# Shaping a minibinder for an ESX-1 secretion-associated protein

A phenylalanine near the start of the target chain offers its ring to a binder, with acidic side chains close by. It marks one end of a long helical site on an ESX-1 secretion-associated protein from Actinomycetes.

Target sequence: MAHTGKEFGTDLYGLKQVANSDLPTVSAAYDSAVDKCASARDGVSGISGVPEQFVAEGGAVADKYQRAHDSVIGLLRKTRENLDETAEALNQAADQYAEDDRAAAARLQQLLDDRGTPKPE

Starting binder, 74 residues: MIFIERRLQSALRQNQDFFKELLAVAKDGGASDDFAEAVKEANKANNKAMAKLLKKLRRIEPKIEKRKKKKKKS

That ring, target Phe8, meets the binder's second helix, while the first helix lies against target residues such as Val72, Leu75 and Thr79. All structures and binding changes here are computed, and none is confirmed by measurement. Each round makes one or more swaps in the best binder so far, called the template.

## Round 1: N46Y, K63N and I64W

What is the expected outcome of N46Y, K63N and I64W? Probably unchanged binding, so the template stays. The larger Tyr46 reaches beyond target Val26 to Tyr30, Thr79 and Leu83. However, Asn63 gives up salt bridges to target Glu7 and Asp11, and Trp64 loses target Phe8. Gains and losses may cancel.

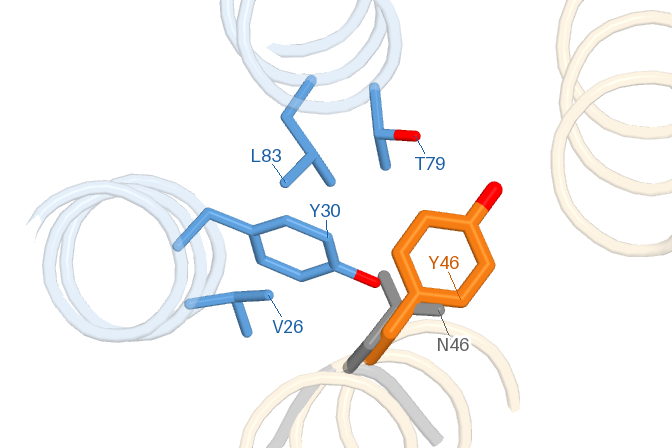
N46Y, with the old side chain gray, the new one orange, and target Val26, Tyr30, Thr79 and Leu83 blue. These views use one predicted model apiece and draw its polar contacts as dashes; the description keeps to bonds found in a majority of the models.

## Round 2: N43H

Should the N43H variant keep, gain or lose binding? It is likely to keep it, and the template stands. Binder Asn43 has no lasting partner, and histidine only grazes target Tyr30, apparently adding little.

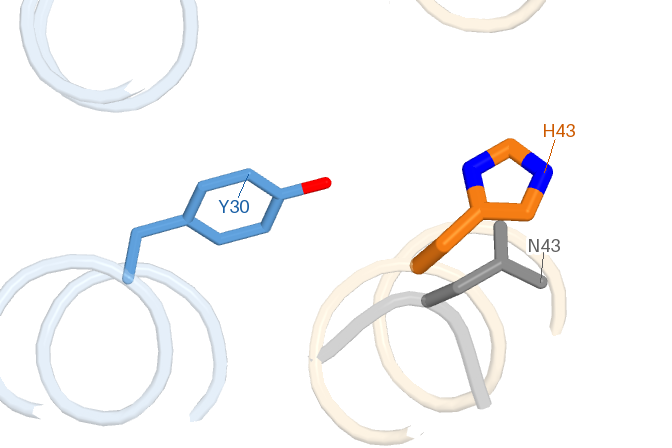
N43H beside target Tyr30.

## Round 3: L8I, L22F and S32N

Do L8I, L22F and S32N leave affinity unchanged? No, predicted affinity increases, and this becomes the template. Binder position 8 goes from resting on target Thr86 and Leu90 to brushing Thr86. Phe22 only skims target Val72, where leucine meets both Val72 and Leu76, and loop residue Asn32 loses a faint touch on target Ala40. These thinner contacts do not explain the gain.

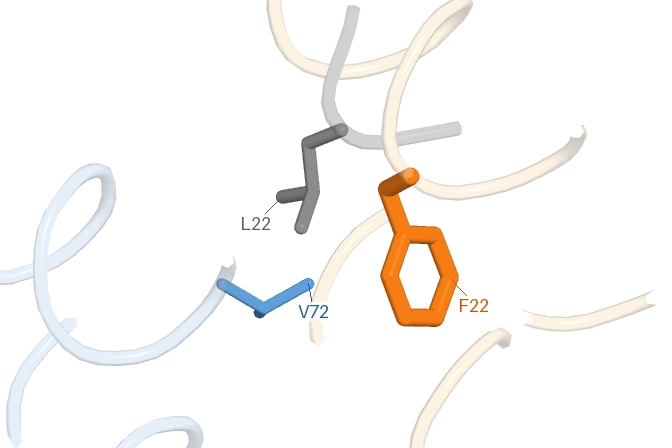
L22F near target Val72, with the old binder laid onto the new pose.

## Round 4: I4Q, G30M and A45V

Are I4Q, G30M and A45V likely to strengthen binding? No, they are probably neutral, and are set aside. Gln4 trades nonpolar contact with target Leu90 for Ala93 and a hydrogen bond to Gln92. Val45 settles against target Thr25 and Val26, while the binder's Met30 finds no steady partner.

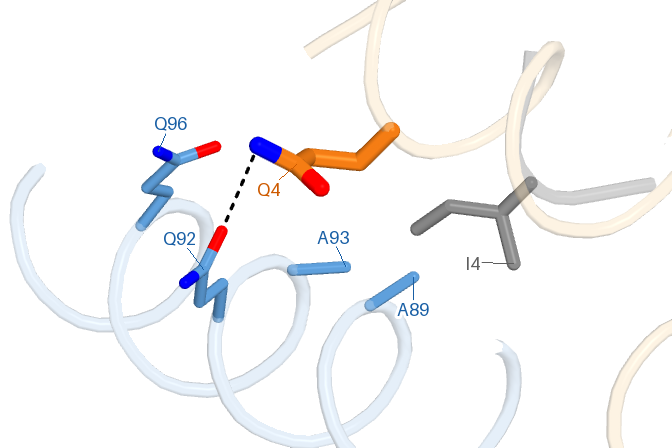
I4Q near target Ala89, Gln92, Ala93 and Gln96, with the old binder overlaid on the new pose.

## Round 5: V25I, K63R and K71Q

What should we expect from V25I, K63R and K71Q? Probably unchanged binding, leaving the template in place. Ile25 adds contact with target Val72. Arg63 exchanges a salt bridge to target Asp11 for a hydrogen bond to the Thr4 backbone, and uncharged Gln71 loses the bridge to target Asp100.

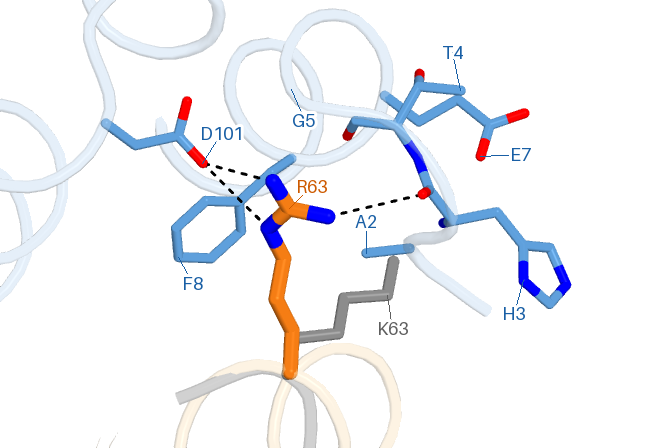
K63R among target residues including Ala2, Thr4 and Phe8.

## Round 6: F18L

Is F18L expected to keep, gain or lose binding? It is likely to gain, and joins the template. Both side chains lie against target Leu75 from the first helix, so the contacts offer no clear reason. Leucine may simply fit more easily than a rigid ring.

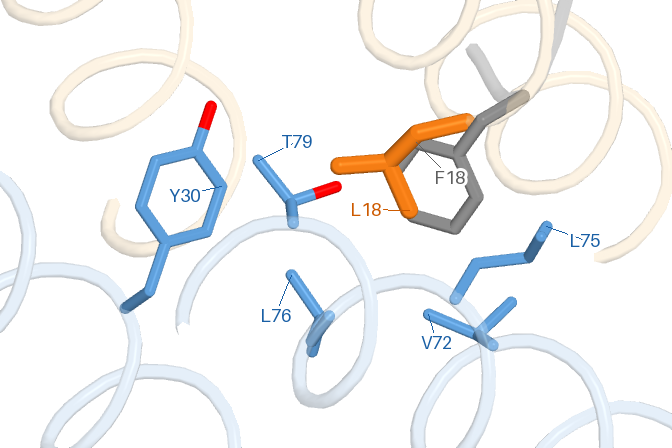
F18L with target Tyr30, Val72, Leu75, Leu76 and Thr79.

## Round 7: D34Y, A45V and K71H

Do D34Y, A45V and K71H leave affinity intact? Yes, predicted affinity holds, and so does the template. Tyr34 replaces a light touch on target Lys36 with packing against Ala40 and His69, and Val45 sits more firmly on target Val26. His71 forfeits the salt bridge to target Asp100.

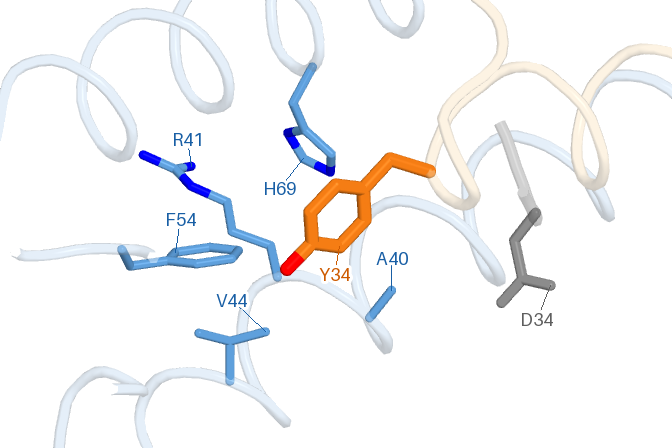
D34Y near target Ala40 and His69, with the old binder overlaid on the new pose.

## Round 8: I60F

Is I60F likely to strengthen binding? No, it probably weakens it greatly, and is dropped. Binder Ile60 meets target Asp11 and Leu15, and the ring adds Phe8, Leu12 and Tyr97. Yet other contacts along the second helix vanish, including binder Lys63's salt bridge to target Glu7. The extra bulk may displace the helix.

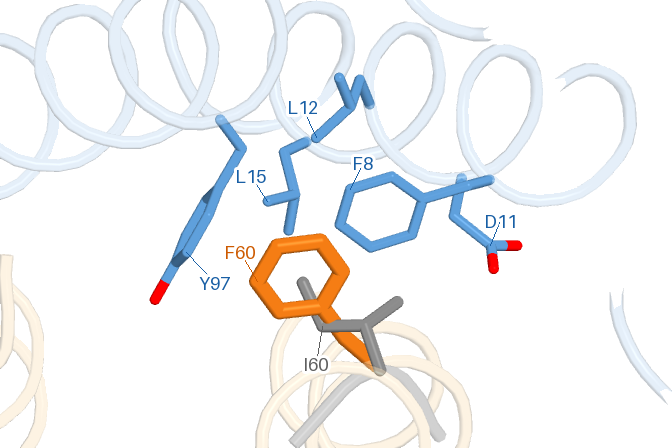
I60F with target Phe8, Asp11, Leu12, Leu15 and Tyr97.

## Round 9: L53F

What is the expected outcome of L53F? Probably much diminished binding, so leucine stays. Either side chain touches target Val18 and Leu90, but with the ring, binder Phe35, Asn46 and Lys52 each lose a contact. The space seems poorly shaped for a broad, flat group.

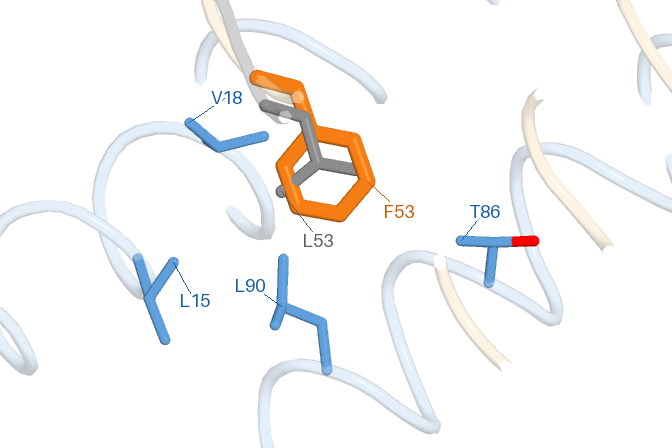
L53F with target Leu15, Val18, Thr86 and Leu90.

## Round 10: L53H

Should L53H keep, gain or lose binding? It is likely to lose a great deal, and is discarded. No reliable bound arrangement emerges, so new contacts cannot be read. A polar ring is plausibly a poor substitute for leucine against the greasy target pair Val18 and Leu90.

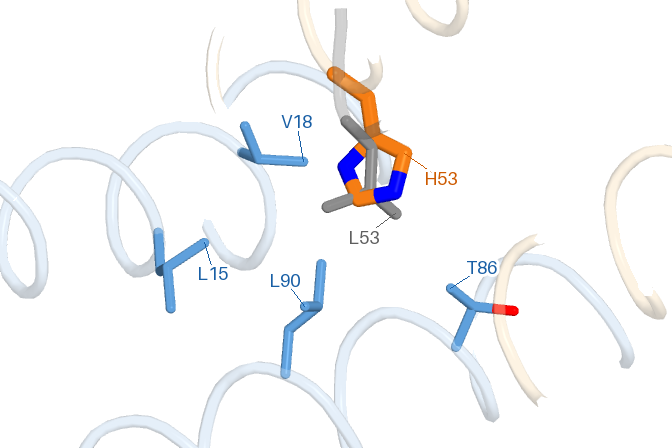
L53H with target Leu15, Val18, Thr86 and Leu90.

## Round 11: R7N

Does R7N leave affinity intact? No, predicted affinity drops, and arginine stays. Binder Arg7 only brushes target Glu85, while the shorter asparagine holds no contact, and binder Glu21 also leaves target Leu75. Loose attraction between Arg7 and the acidic Glu85 may have value.

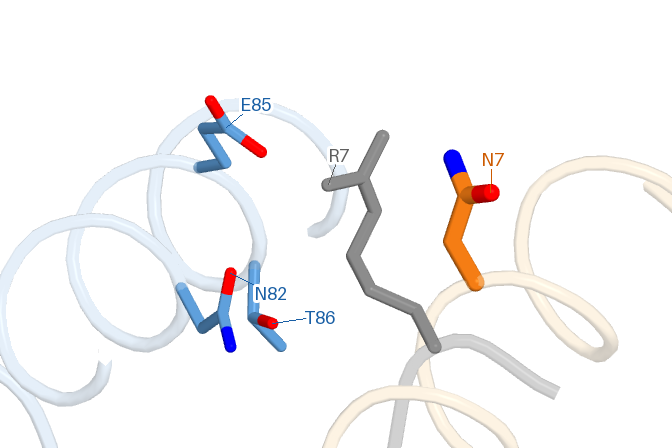
R7N near target Asn82, Glu85 and Thr86.

## Round 12: M50F

Is M50F likely to strengthen binding? Yes, and it enters the template. Methionine hardly reaches target Leu23 and Leu83, whereas the ring rests on Leu83 and Thr86, probably filling spare nonpolar space. Binder Asn15 also gains a hydrogen bond to target Asn82. Binder Asn46 loses its bond to target Tyr30, which therefore seems dispensable.

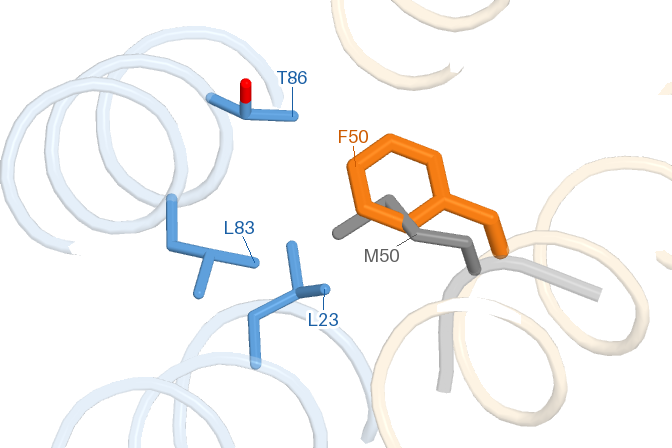
M50F with target Leu23, Leu83 and Thr86.

## Round 13: I64V

What should we expect from I64V? Probably diminished binding, so isoleucine remains. Both side chains meet target Phe8 and Tyr97, so the partners alone do not explain it. Valine, one carbon smaller, may cover those rings less fully.

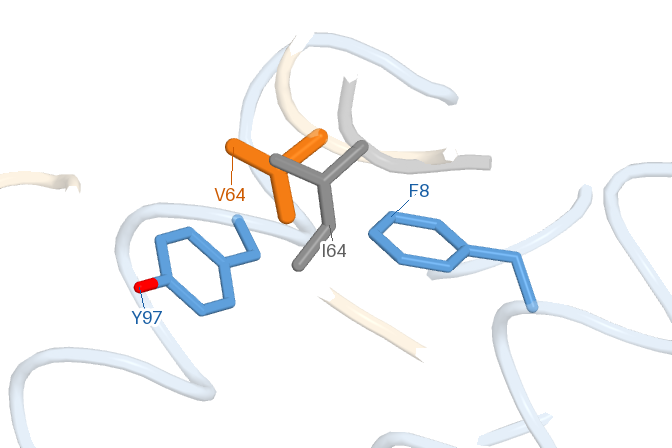
I64V with target Phe8 and Tyr97.

## Round 14: F35V, K56M and K66R

Are F35V, K56M and K66R expected to keep, gain or lose binding? They are likely to gain, and all join the template. Val35 keeps target Lys36 and Cys37 but releases His69. Met56 adds target Leu15 to Gly14 and Val18, a nonpolar patch that may prefer an uncharged chain. Arg66 hydrogen-bonds to target His3, where lysine has no steady partner. No single swap can take the credit.

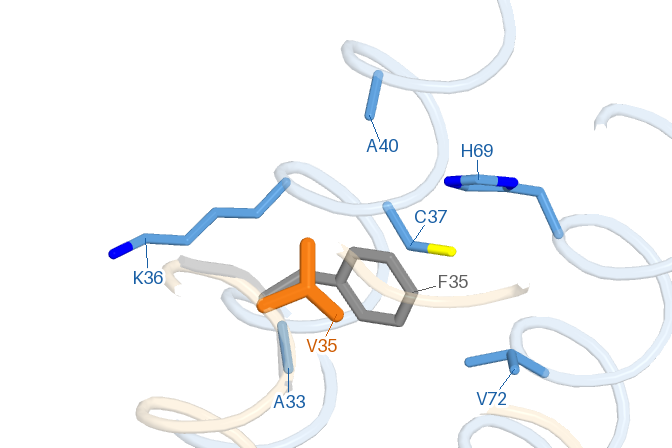
F35V among target residues including Lys36, Cys37 and His69.

## Round 15: L53F

Does L53F leave this newer template's affinity intact? No, predicted affinity drops sharply, and leucine stays. The ring again meets target Val18 and Leu90. Despite some gains elsewhere, binder Ile4 loses target Ala89 and Ala93, and binder Leu18 loses target Thr79, suggesting that the ring shifts how the binder sits.

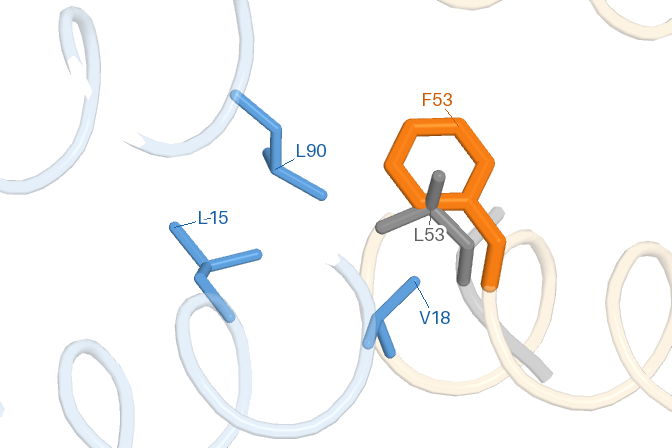
L53F with target Leu15, Val18 and Leu90.

## Round 16: K71D

Is K71D likely to strengthen binding? No, it is probably neutral, and the template stands. A salt bridge with target Asp100 gives way to two neighboring negative charges. Near the binder's tip, water and flexibility may soften their repulsion.

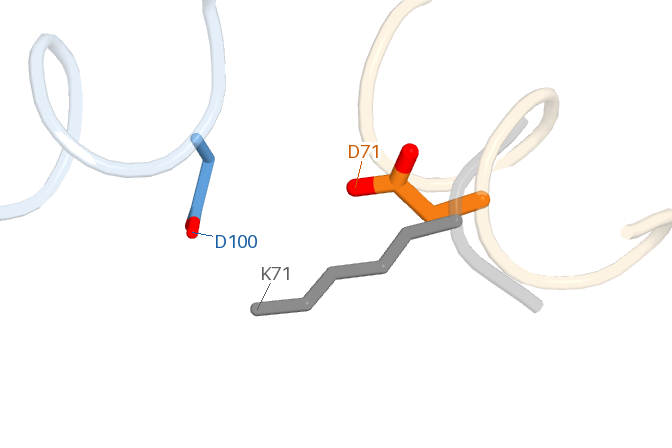
K71D beside target Asp100.

## The resulting design

The best design comes from round 14 and carries L8I, F18L, L22F, S32N, F35V, M50F, K56M and K66R. It is predicted to bind far better than the start, with a confidently modelled interface.

Final sequence: MIFIERRIQSALRQNQDLFKEFLAVAKDGGANDDVAEAVKEANKANNKAFAKLLKMLRRIEPKIERRKKKKKKS

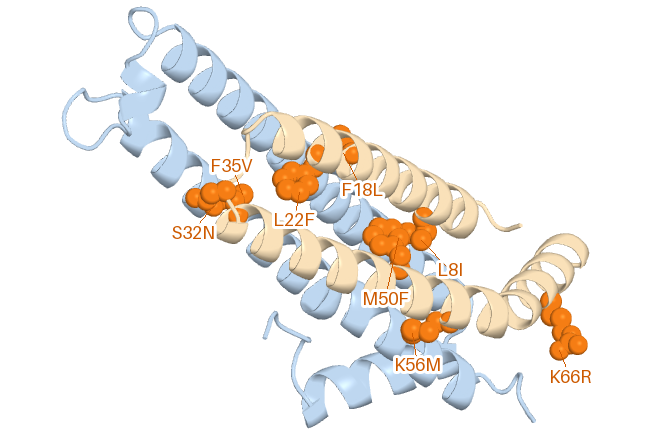
The final complex, with the target pale blue, the binder pale orange and the changed side chains as orange spheres.

## What this target wants

The predictions favor closely sized nonpolar side chains along the binder's second helix: Phe50 against target Leu83 and Thr86, Leu53 against target Val18 and Leu90, and Ile60 and Ile64 around target Phe8. On the first helix, they prefer leucine to phenylalanine at 18 and arginine to asparagine at 7. Binder Val35, Met56 and Arg66 are supported only as a group, as are Ile8, Phe22 and Asn32.

Binder Lys52, Lys63 and Arg67 pair with target Asp22, Asp11 and Asp101, though no round isolates their worth, and the charge at binder position 71 appears to matter little. The predictions argue against rings at binder positions 53 and 60, and against shrinking 64 to valine. They favor fit over simply touching more of the target.